Changing a nanobody against a SWIM-type domain-containing protein

The target, a SWIM-type domain-containing protein: MVKLKVSSQVRRKGYTIFKSNGVKIALETNERIHFNVKGENEEHFVIFDKKRKKFSCDCQFFALHEKPCSHIYAAYLFLKSSKRL

The starting nanobody, numbered sequentially rather than by an antibody scheme: QVQLQESGGGLVQAGGSLRLSCAASGGTSSIKVMAWFRQAPGKAREFAAGIDWDGGETDYEDSVKGRFTISRDNAKNTMYLQMNSLKPEDTAVYYCAAFVFDDDSGEIFFIHYVYWGKGTQVTVSS

Predicted structure:
């Protein structure tokens, strides 16, 4: 089971995005789920690799730090709520 | 690195059809997914259709399902969008996007990049 360790701020922001229906599946394949995740002024693209249990996001925070961003956390909550983890 | 060029946009009457093309060049061997997004006047850019580049799996935004068909020609590195039964609400700039993966940055993460075309205008008159 994948567990994400995130700061309280990332957790709060990710939860808000998830609860406001800010996470949508754009493309699901046998190997991956591609999400459109609503950000403050633009959408971000989160990708989940089903076999490797790995996440990616195109946002600057993730690109700079390689740490879970609020967009990844929101997609993670979506996956848990839909029993896809 | 990856360069994308859309073509095929134009003006069409409601009920009509258009076929968009997106030619990819540059470092195309790493493309994993290509997609069409669209931006209507005064609205955010939104996903319309996507295709897995290797396996060919496709998915569509609900409002275009059954009317739009995404396809690919891997030999030409070109993606297509066949748009049928066009409605005035399909009026938008259509953007091609390419998703490129850059592997293995940790146990629970990987890196991807998104490259965008310049867009092509589709206008559907009533």
């Amino acid at each position: 089971m994948v567990k994400l360790k995130v700061s309280s701020q990332v957790r709060r922001k990710g939860y808000t995005i998830f609860k406001s229906n800010g996470v949508k599946i754009a493309l699901e394949t046998n190997e991956r789920i591609h999400f459109n995740v609503k950000g403050e002024n633009e959408e971000h693209f989160v990708i989940f690799d089903k076999k490797r249990k790995k996440f990616s996001c195109d946002c600057q925070f993730f690109a700079l730090h390689e740490k879970p961003c609020s967009h990844i956390y929101a997609a993670y909550l979506f996956l848990k709520s839909s029993k896809r983890l | 690195q990856v360069q994308l060029q859309e073509s095929g946009g134009g003006l069409v009457q409601a009920g009509g059809s258009l076929r968009l093309s997106c030619a990819a060049s540059g470092g195309t061997s790493s493309i994993k997914v290509m997609a069409w997004f669209r931006q209507a006047p005064g609205k955010a850019r939104e996903f319309a259709a996507g295709i897995d580049w290797d396996g060919g799996e496709t998915d569509y935004e609900d409002s275009v399902k059954g009317r739009f068909t995404i396809s690919r020609d891997n030999a030409k590195n070109t993606m297509y969008l066949q748009m049928n039964s066009l409605k005035p609400e399909d009026t938008a700039v259509y953007y091609c996007a390419a998703f490129v993966f850059d592997d293995d940055s940790g146990e629970i993460f990987f890196i991807h990049y998104v490259y965008w075309g310049k867009g092509t205008q589709v206008t559907v008159s009533s």

All structures and binding outcomes here are computed predictions, not measurements.

1. Does binding rise after changing the binder's phenylalanine 109 to lysine, isoleucine 111 to threonine and histidine 112 to phenylalanine? Prediction: No, it falls sharply, and the starting design remains the incumbent. In the binder's CDR3 loop, Phe109 and Ile111 rest against target Phe62 and Glu66, while His112 hydrogen-bonds to target Phe45 and Ser56. The variant cannot be placed reliably, and no single change can be blamed.

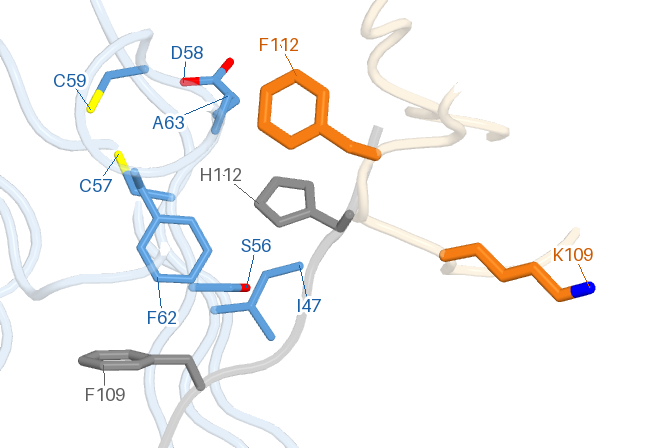
Histidine 112 to phenylalanine and phenylalanine 109 to lysine (old side chains gray, new orange), with target residues including Ser56 and Phe62 in blue. These views use one predicted model apiece and draw its polar contacts as dashes; the text counts only contacts that most of the models share.

2. Does changing the binder's phenylalanine 101 to glycine, serine 105 to alanine and isoleucine 108 to leucine compromise binding? Prediction: Yes, severely. Binder Phe101 lies against target Arg32, His34 and Ile47. Glycine removes that ring and may loosen the loop, though the new pose is uncertain and the other changes could contribute.

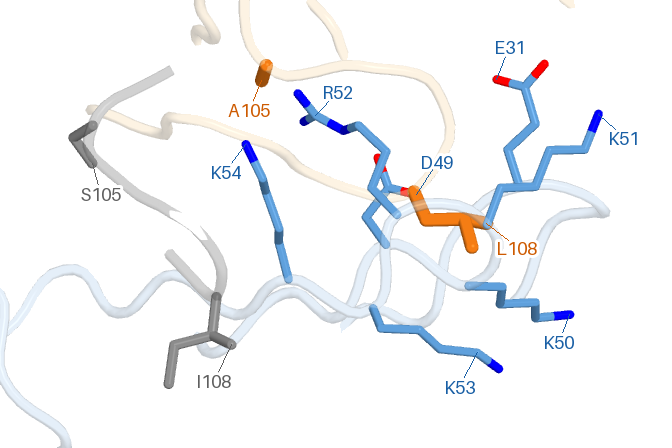
Isoleucine 108 to leucine and serine 105 to alanine, overlaid on the earlier pose near target Arg52 and Lys54.

3. Would changing glycine 50 to isoleucine, aspartate 59 to methionine and isoleucine 111 to serine give a better binder? Prediction: No, a worse one. Binder Ile50 and Met59 both contact target Leu27, but Asp59's hydrogen bond to the target Glu28 backbone disappears. Binder Ser111 falls short of target Phe62, and binder Phe47 leaves target Ala26. The added nonpolar contact apparently cannot repay these losses.

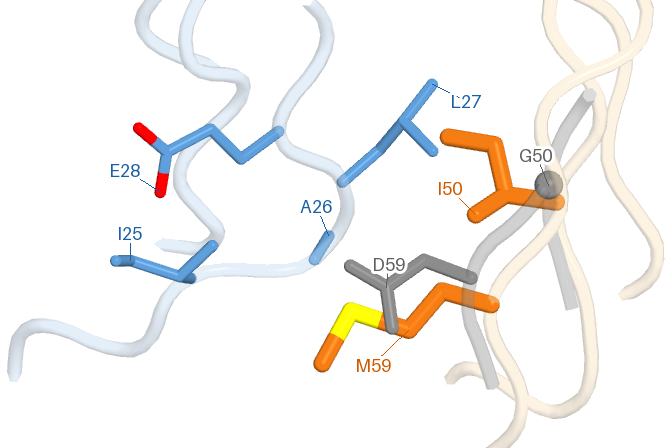
Aspartate 59 to methionine and glycine 50 to isoleucine, beside target Ala26, Leu27 and Glu28.

4. Does binding rise after changing the binder's aspartate 59 to tyrosine, phenylalanine 99 to arginine and phenylalanine 109 to tryptophan? Prediction: No, it falls steeply. Binder Phe99 meets target Phe45, where a charge may be unwelcome, and the other two changes add bulk at existing contacts. Without a dependable pose, these explanations remain guesses.

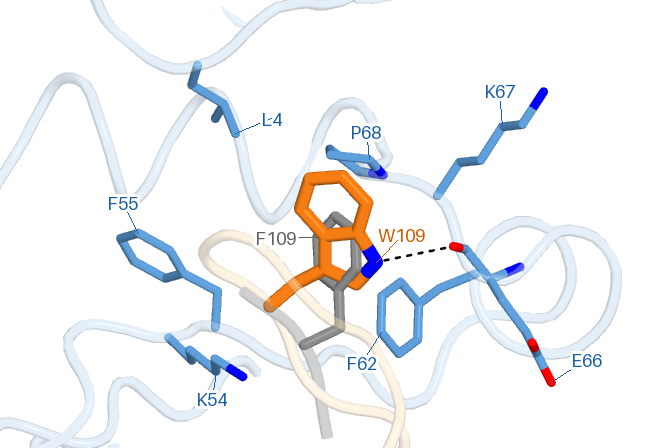
Phenylalanine 109 to tryptophan, near target Phe55, Phe62 and Glu66.

5. Does changing the binder's aspartate 104 to tyrosine, isoleucine 111 to histidine and histidine 112 to lysine compromise binding? Prediction: Yes, badly. Binder His112 nestles against target Ile47 and Ser56 through Asp58, a site that may suit a ring better than a flexible, charged chain. No trustworthy complex emerges, and the three effects cannot be separated.

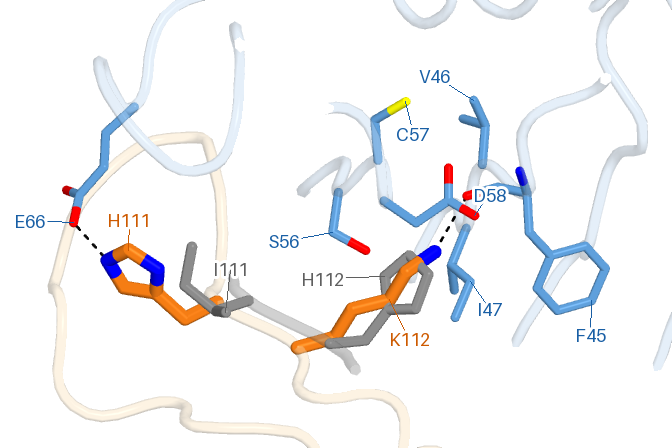
Histidine 112 to lysine and isoleucine 111 to histidine, near target Ile47, Ser56 and Glu66.

6. Would changing tyrosine 113 to lysine give a better binder? Prediction: No, a far worse one. Binder Tyr113 has no lasting contact with the target, and the variant's placement is uncertain, so contacts do not explain the result.

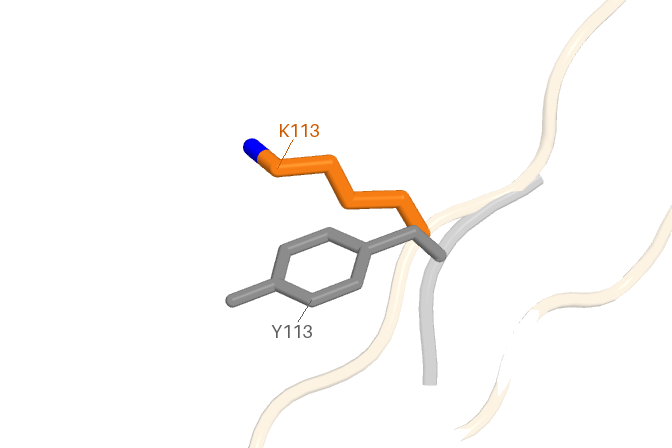
Tyrosine 113 to lysine, with no target residue close enough to draw.

7. Does binding rise after changing the binder's glycine 106 to serine? Prediction: Yes, it rises, and this variant becomes the incumbent. Both residues hydrogen-bond through their backbone to target Lys54. With that contact unchanged, one possible explanation is that serine, being less flexible, steadies CDR3.

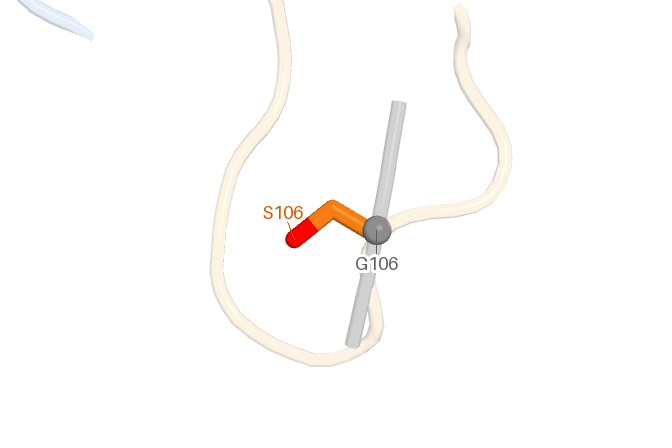
Glycine 106 to serine, with no target residue close enough to draw.

8. Does changing the binder's histidine 112 to phenylalanine compromise binding? Prediction: Yes, it weakens it. The new ring occupies the same site but cannot reproduce histidine's side-chain hydrogen bonds to target Ser56 and the Phe45 backbone. Binder Ile108 also loses its backbone pairing with target Phe55, suggesting that this version of the loop accommodates phenylalanine poorly.

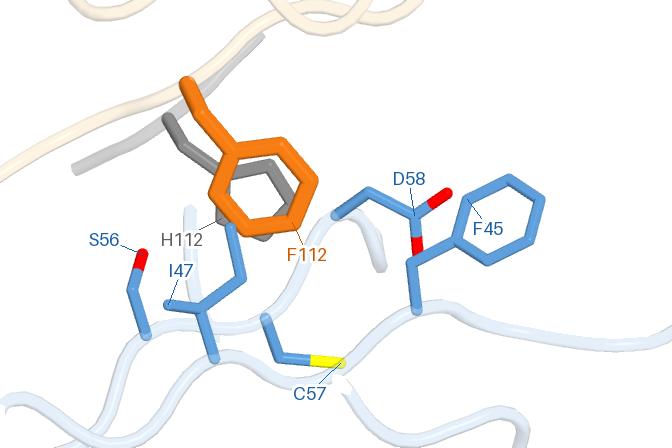
Histidine 112 to phenylalanine, among target Phe45, Ile47 and Ser56.

9. Would changing glycine 50 to serine, aspartate 52 to alanine and isoleucine 111 to proline give a better binder? Prediction: No, a much worse one. Alanine cannot form the salt bridge between binder Asp52 and target Arg32, and proline may distort CDR3. Either could matter, but the modelled complex is too uncertain to say.

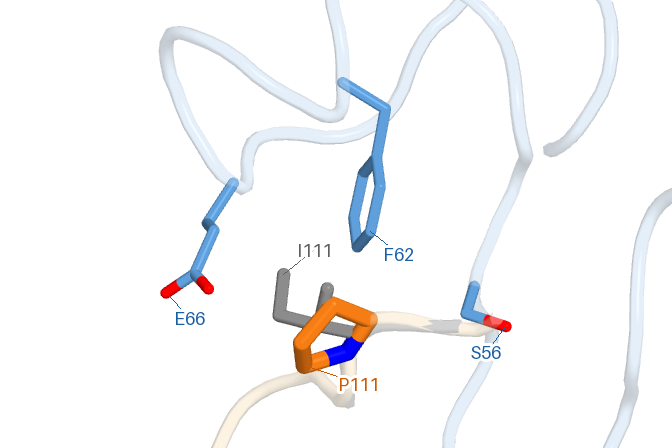
Isoleucine 111 to proline, near target Ser56, Phe62 and Glu66.

10. Does binding rise after changing the binder's valine 33 to alanine, aspartate 104 to serine and isoleucine 111 to threonine? Prediction: Yes, and all three changes join the incumbent. Binder Ser104 removes a negative charge near target Glu66 and makes a backbone hydrogen bond to target Lys54. Binder Ala33 and Thr111 give up packing, while the backbone of binder Lys32 gains a hydrogen bond to target Arg32. Less repulsion and new bonds may outweigh the lighter packing, though no change is isolated.

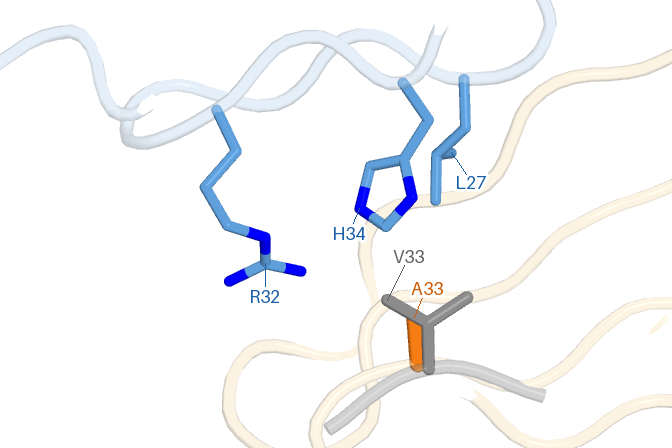
Valine 33 to alanine, beside target Leu27, Arg32 and His34.

11. In this incumbent, does changing histidine 112 to phenylalanine compromise binding? Prediction: Yes, binding weakens again. The hydrogen bonds from binder position 112 vanish, as do the salt bridge from binder Asp103 to target Arg52 and the pairing of binder Ile108 with target Phe55. New backbone bonds to target Lys54 seem insufficient compensation.

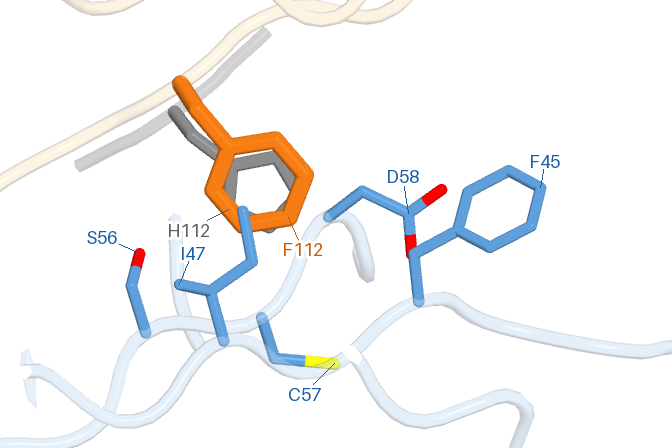
Histidine 112 to phenylalanine, beside target Ile47, Cys57 and Asp58.

12. Would changing glutamate 57 to asparagine, aspartate 59 to tyrosine and phenylalanine 109 to tyrosine give a better binder? Prediction: No, a far worse one. The first two changes, in CDR2, remove hydrogen bonds to the backbone of target Asn30 and Glu28, whereas binder Tyr109 keeps most of the earlier packing. This points toward the lost acidic side chains, which are good hydrogen-bond acceptors, without proving them responsible.

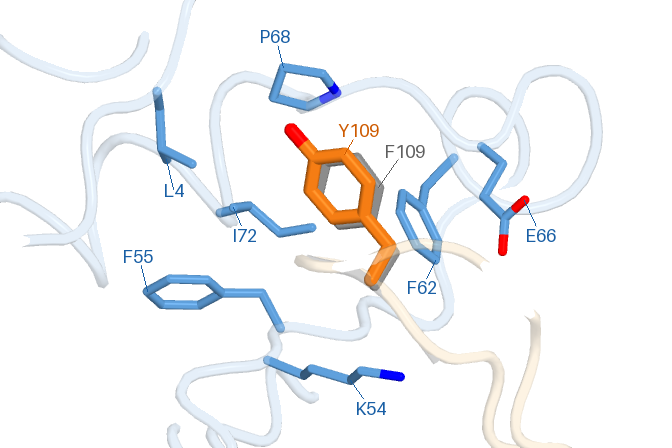
Phenylalanine 109 to tyrosine, near target Phe55, Phe62 and Glu66.

13. Does binding rise after changing the binder's isoleucine 108 to serine, histidine 112 to phenylalanine and tyrosine 113 to lysine? Prediction: Yes, it rises, and all three are carried forward. Binder Phe112 now also reaches target Val46, binder Ser108 gives up the backbone pairing with target Phe55, and binder Lys113 makes no persistent contact. Two of these changes hurt on their own, so the combination may let the loop settle differently. The contacts offer only a partial explanation.

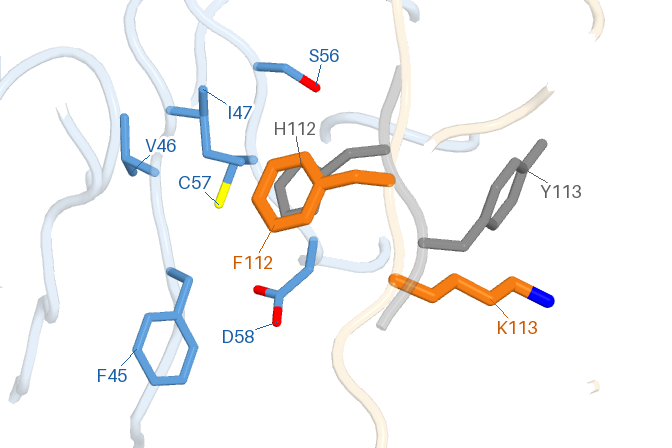
Histidine 112 to phenylalanine and tyrosine 113 to lysine, with target Phe45, Val46 and Ile47.

14. Does changing the binder's isoleucine 51 to threonine, phenylalanine 99 to isoleucine and serine 106 to lysine compromise binding? Prediction: Yes, it does. Binder Ile99 still meets target His34 and Phe45, but binder Lys106 loses serine's backbone hydrogen bond to target Arg52, and binder Asp54 ends up near the like-charged target Glu31. Any of these shifts, or the loss of the ring, might contribute.

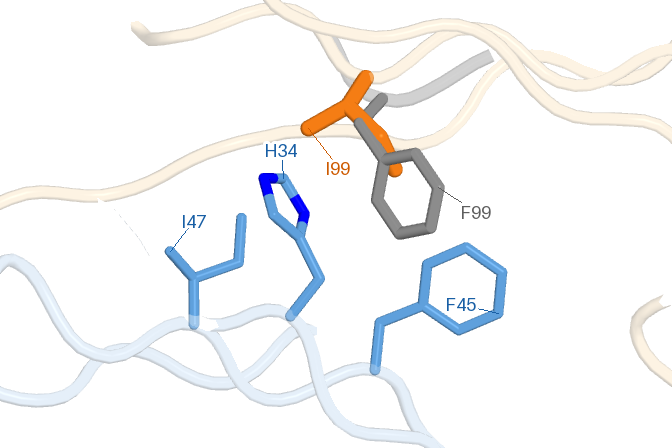
Phenylalanine 99 to isoleucine, beside target His34, Phe45 and Ile47.

15. Would changing phenylalanine 112 to asparagine give a better binder? Prediction: No, a worse one. Asparagine restores hydrogen bonds to target Phe45 and Ser56 but surrenders packing against target Phe45 and Val46, and binder Phe110 loses its backbone bond to target Ser56. In this version of the loop, filling the site appears to matter more than polar bonding.

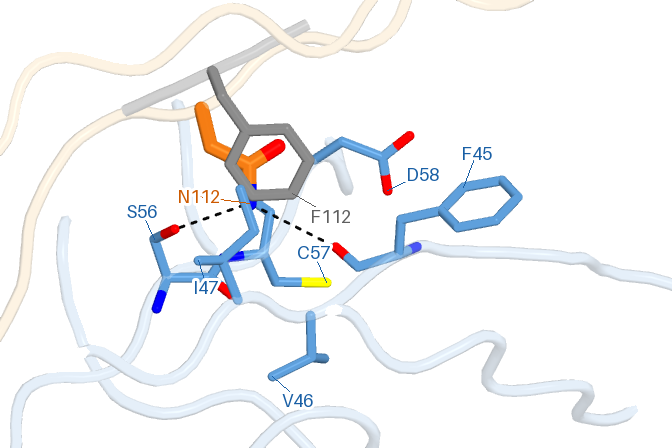
Phenylalanine 112 to asparagine, among target Phe45, Val46 and Ser56.

16. Does binding rise after changing the binder's aspartate 52 to asparagine, phenylalanine 109 to tyrosine and phenylalanine 112 to proline? Prediction: No, it falls sharply. The changes remove the charge that pairs with target Arg32 and the ring beside target Val46. Both losses are plausible causes, but there is no reliable pose to inspect.

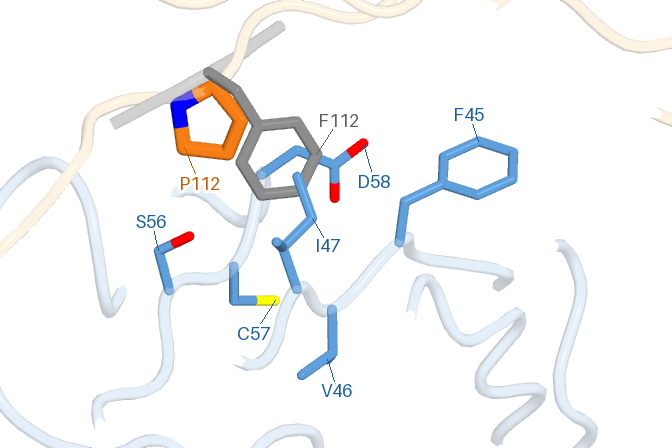
Phenylalanine 112 to proline, near target Val46, Ile47 and Ser56.

17. Does changing the binder's phenylalanine 99 to histidine, serine 106 to arginine and serine 108 to valine compromise binding? Prediction: Yes, severely. Binder His99 hydrogen-bonds to target His34 and still contacts target Phe45, but binder Arg106 loses the backbone bond to target Arg52, and binder Val108 only grazes target Glu66. As in trial 14, replacing Phe99 coincides with a positive charge at 106, so their effects remain entangled.

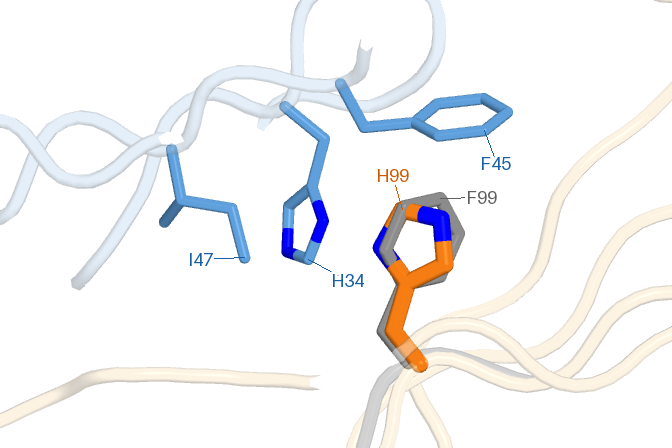
Phenylalanine 99 to histidine, beside target His34, Phe45 and Ile47.

The best design overall comes from trial 13 and is predicted to bind far better than the start, with a confidently modelled interface. Its new residues are Ala33, Ser104, Ser106, Ser108, Thr111, Phe112 and Lys113.

Its sequence: QVQLQESGGGLVQAGGSLRLSCAASGGTSSIKAMAWFRQAPGKAREFAAGIDWDGGETDYEDSVKGRFTISRDNAKNTMYLQMNSLKPEDTAVYYCAAFVFDDSSSESFFTFKVYWGKGTQVTVSS

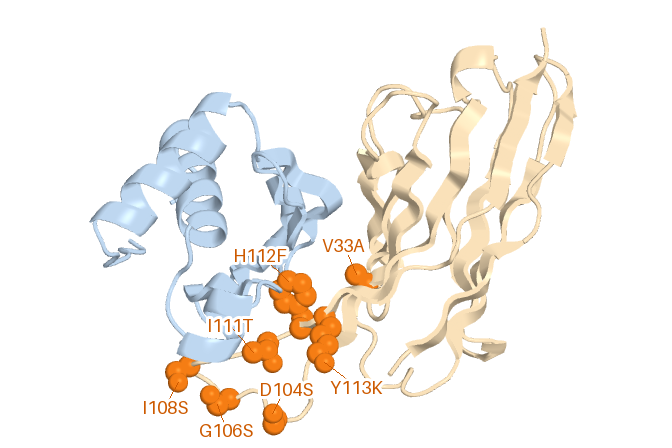
The final complex, with the target pale blue, the binder pale orange and side chains that differ from the start as orange spheres.

The predictions favor a binder that lays aromatic CDR3 side chains across the target's strands. Binder Phe99 covers target His34 and Phe45, binder Phe101 meets target Arg32 and Ile47, and binder Phe110 and Phe112 lie against target Ile47 and Ser56. Nearby, binder Phe109 reaches target Phe62 and Glu66. Binder Phe37, Val114 and Trp116 also surround target Phe45, and binder Arg45 pairs with target Glu43, although these four and Phe110 are never varied.

In the binder's CDR2, the predictions favor acidic side chains: Asp52 for the salt bridge with target Arg32, and Glu57 and Asp59 for hydrogen bonds to the target backbone. Serine is preferred to glycine at binder position 106, while the smaller or neutral residues at 33, 104, 108 and 111 are supported only in combination.

The predictions disfavor variants that strip the CDR2 acids, replace the contacting phenylalanines or put positive charges at binder positions 99, 106, 109 or 112, though most of that evidence comes from grouped changes. Binder Ser108, Phe112 and Lys113 are best kept as a set, since each of the last two lowers predicted binding when introduced alone.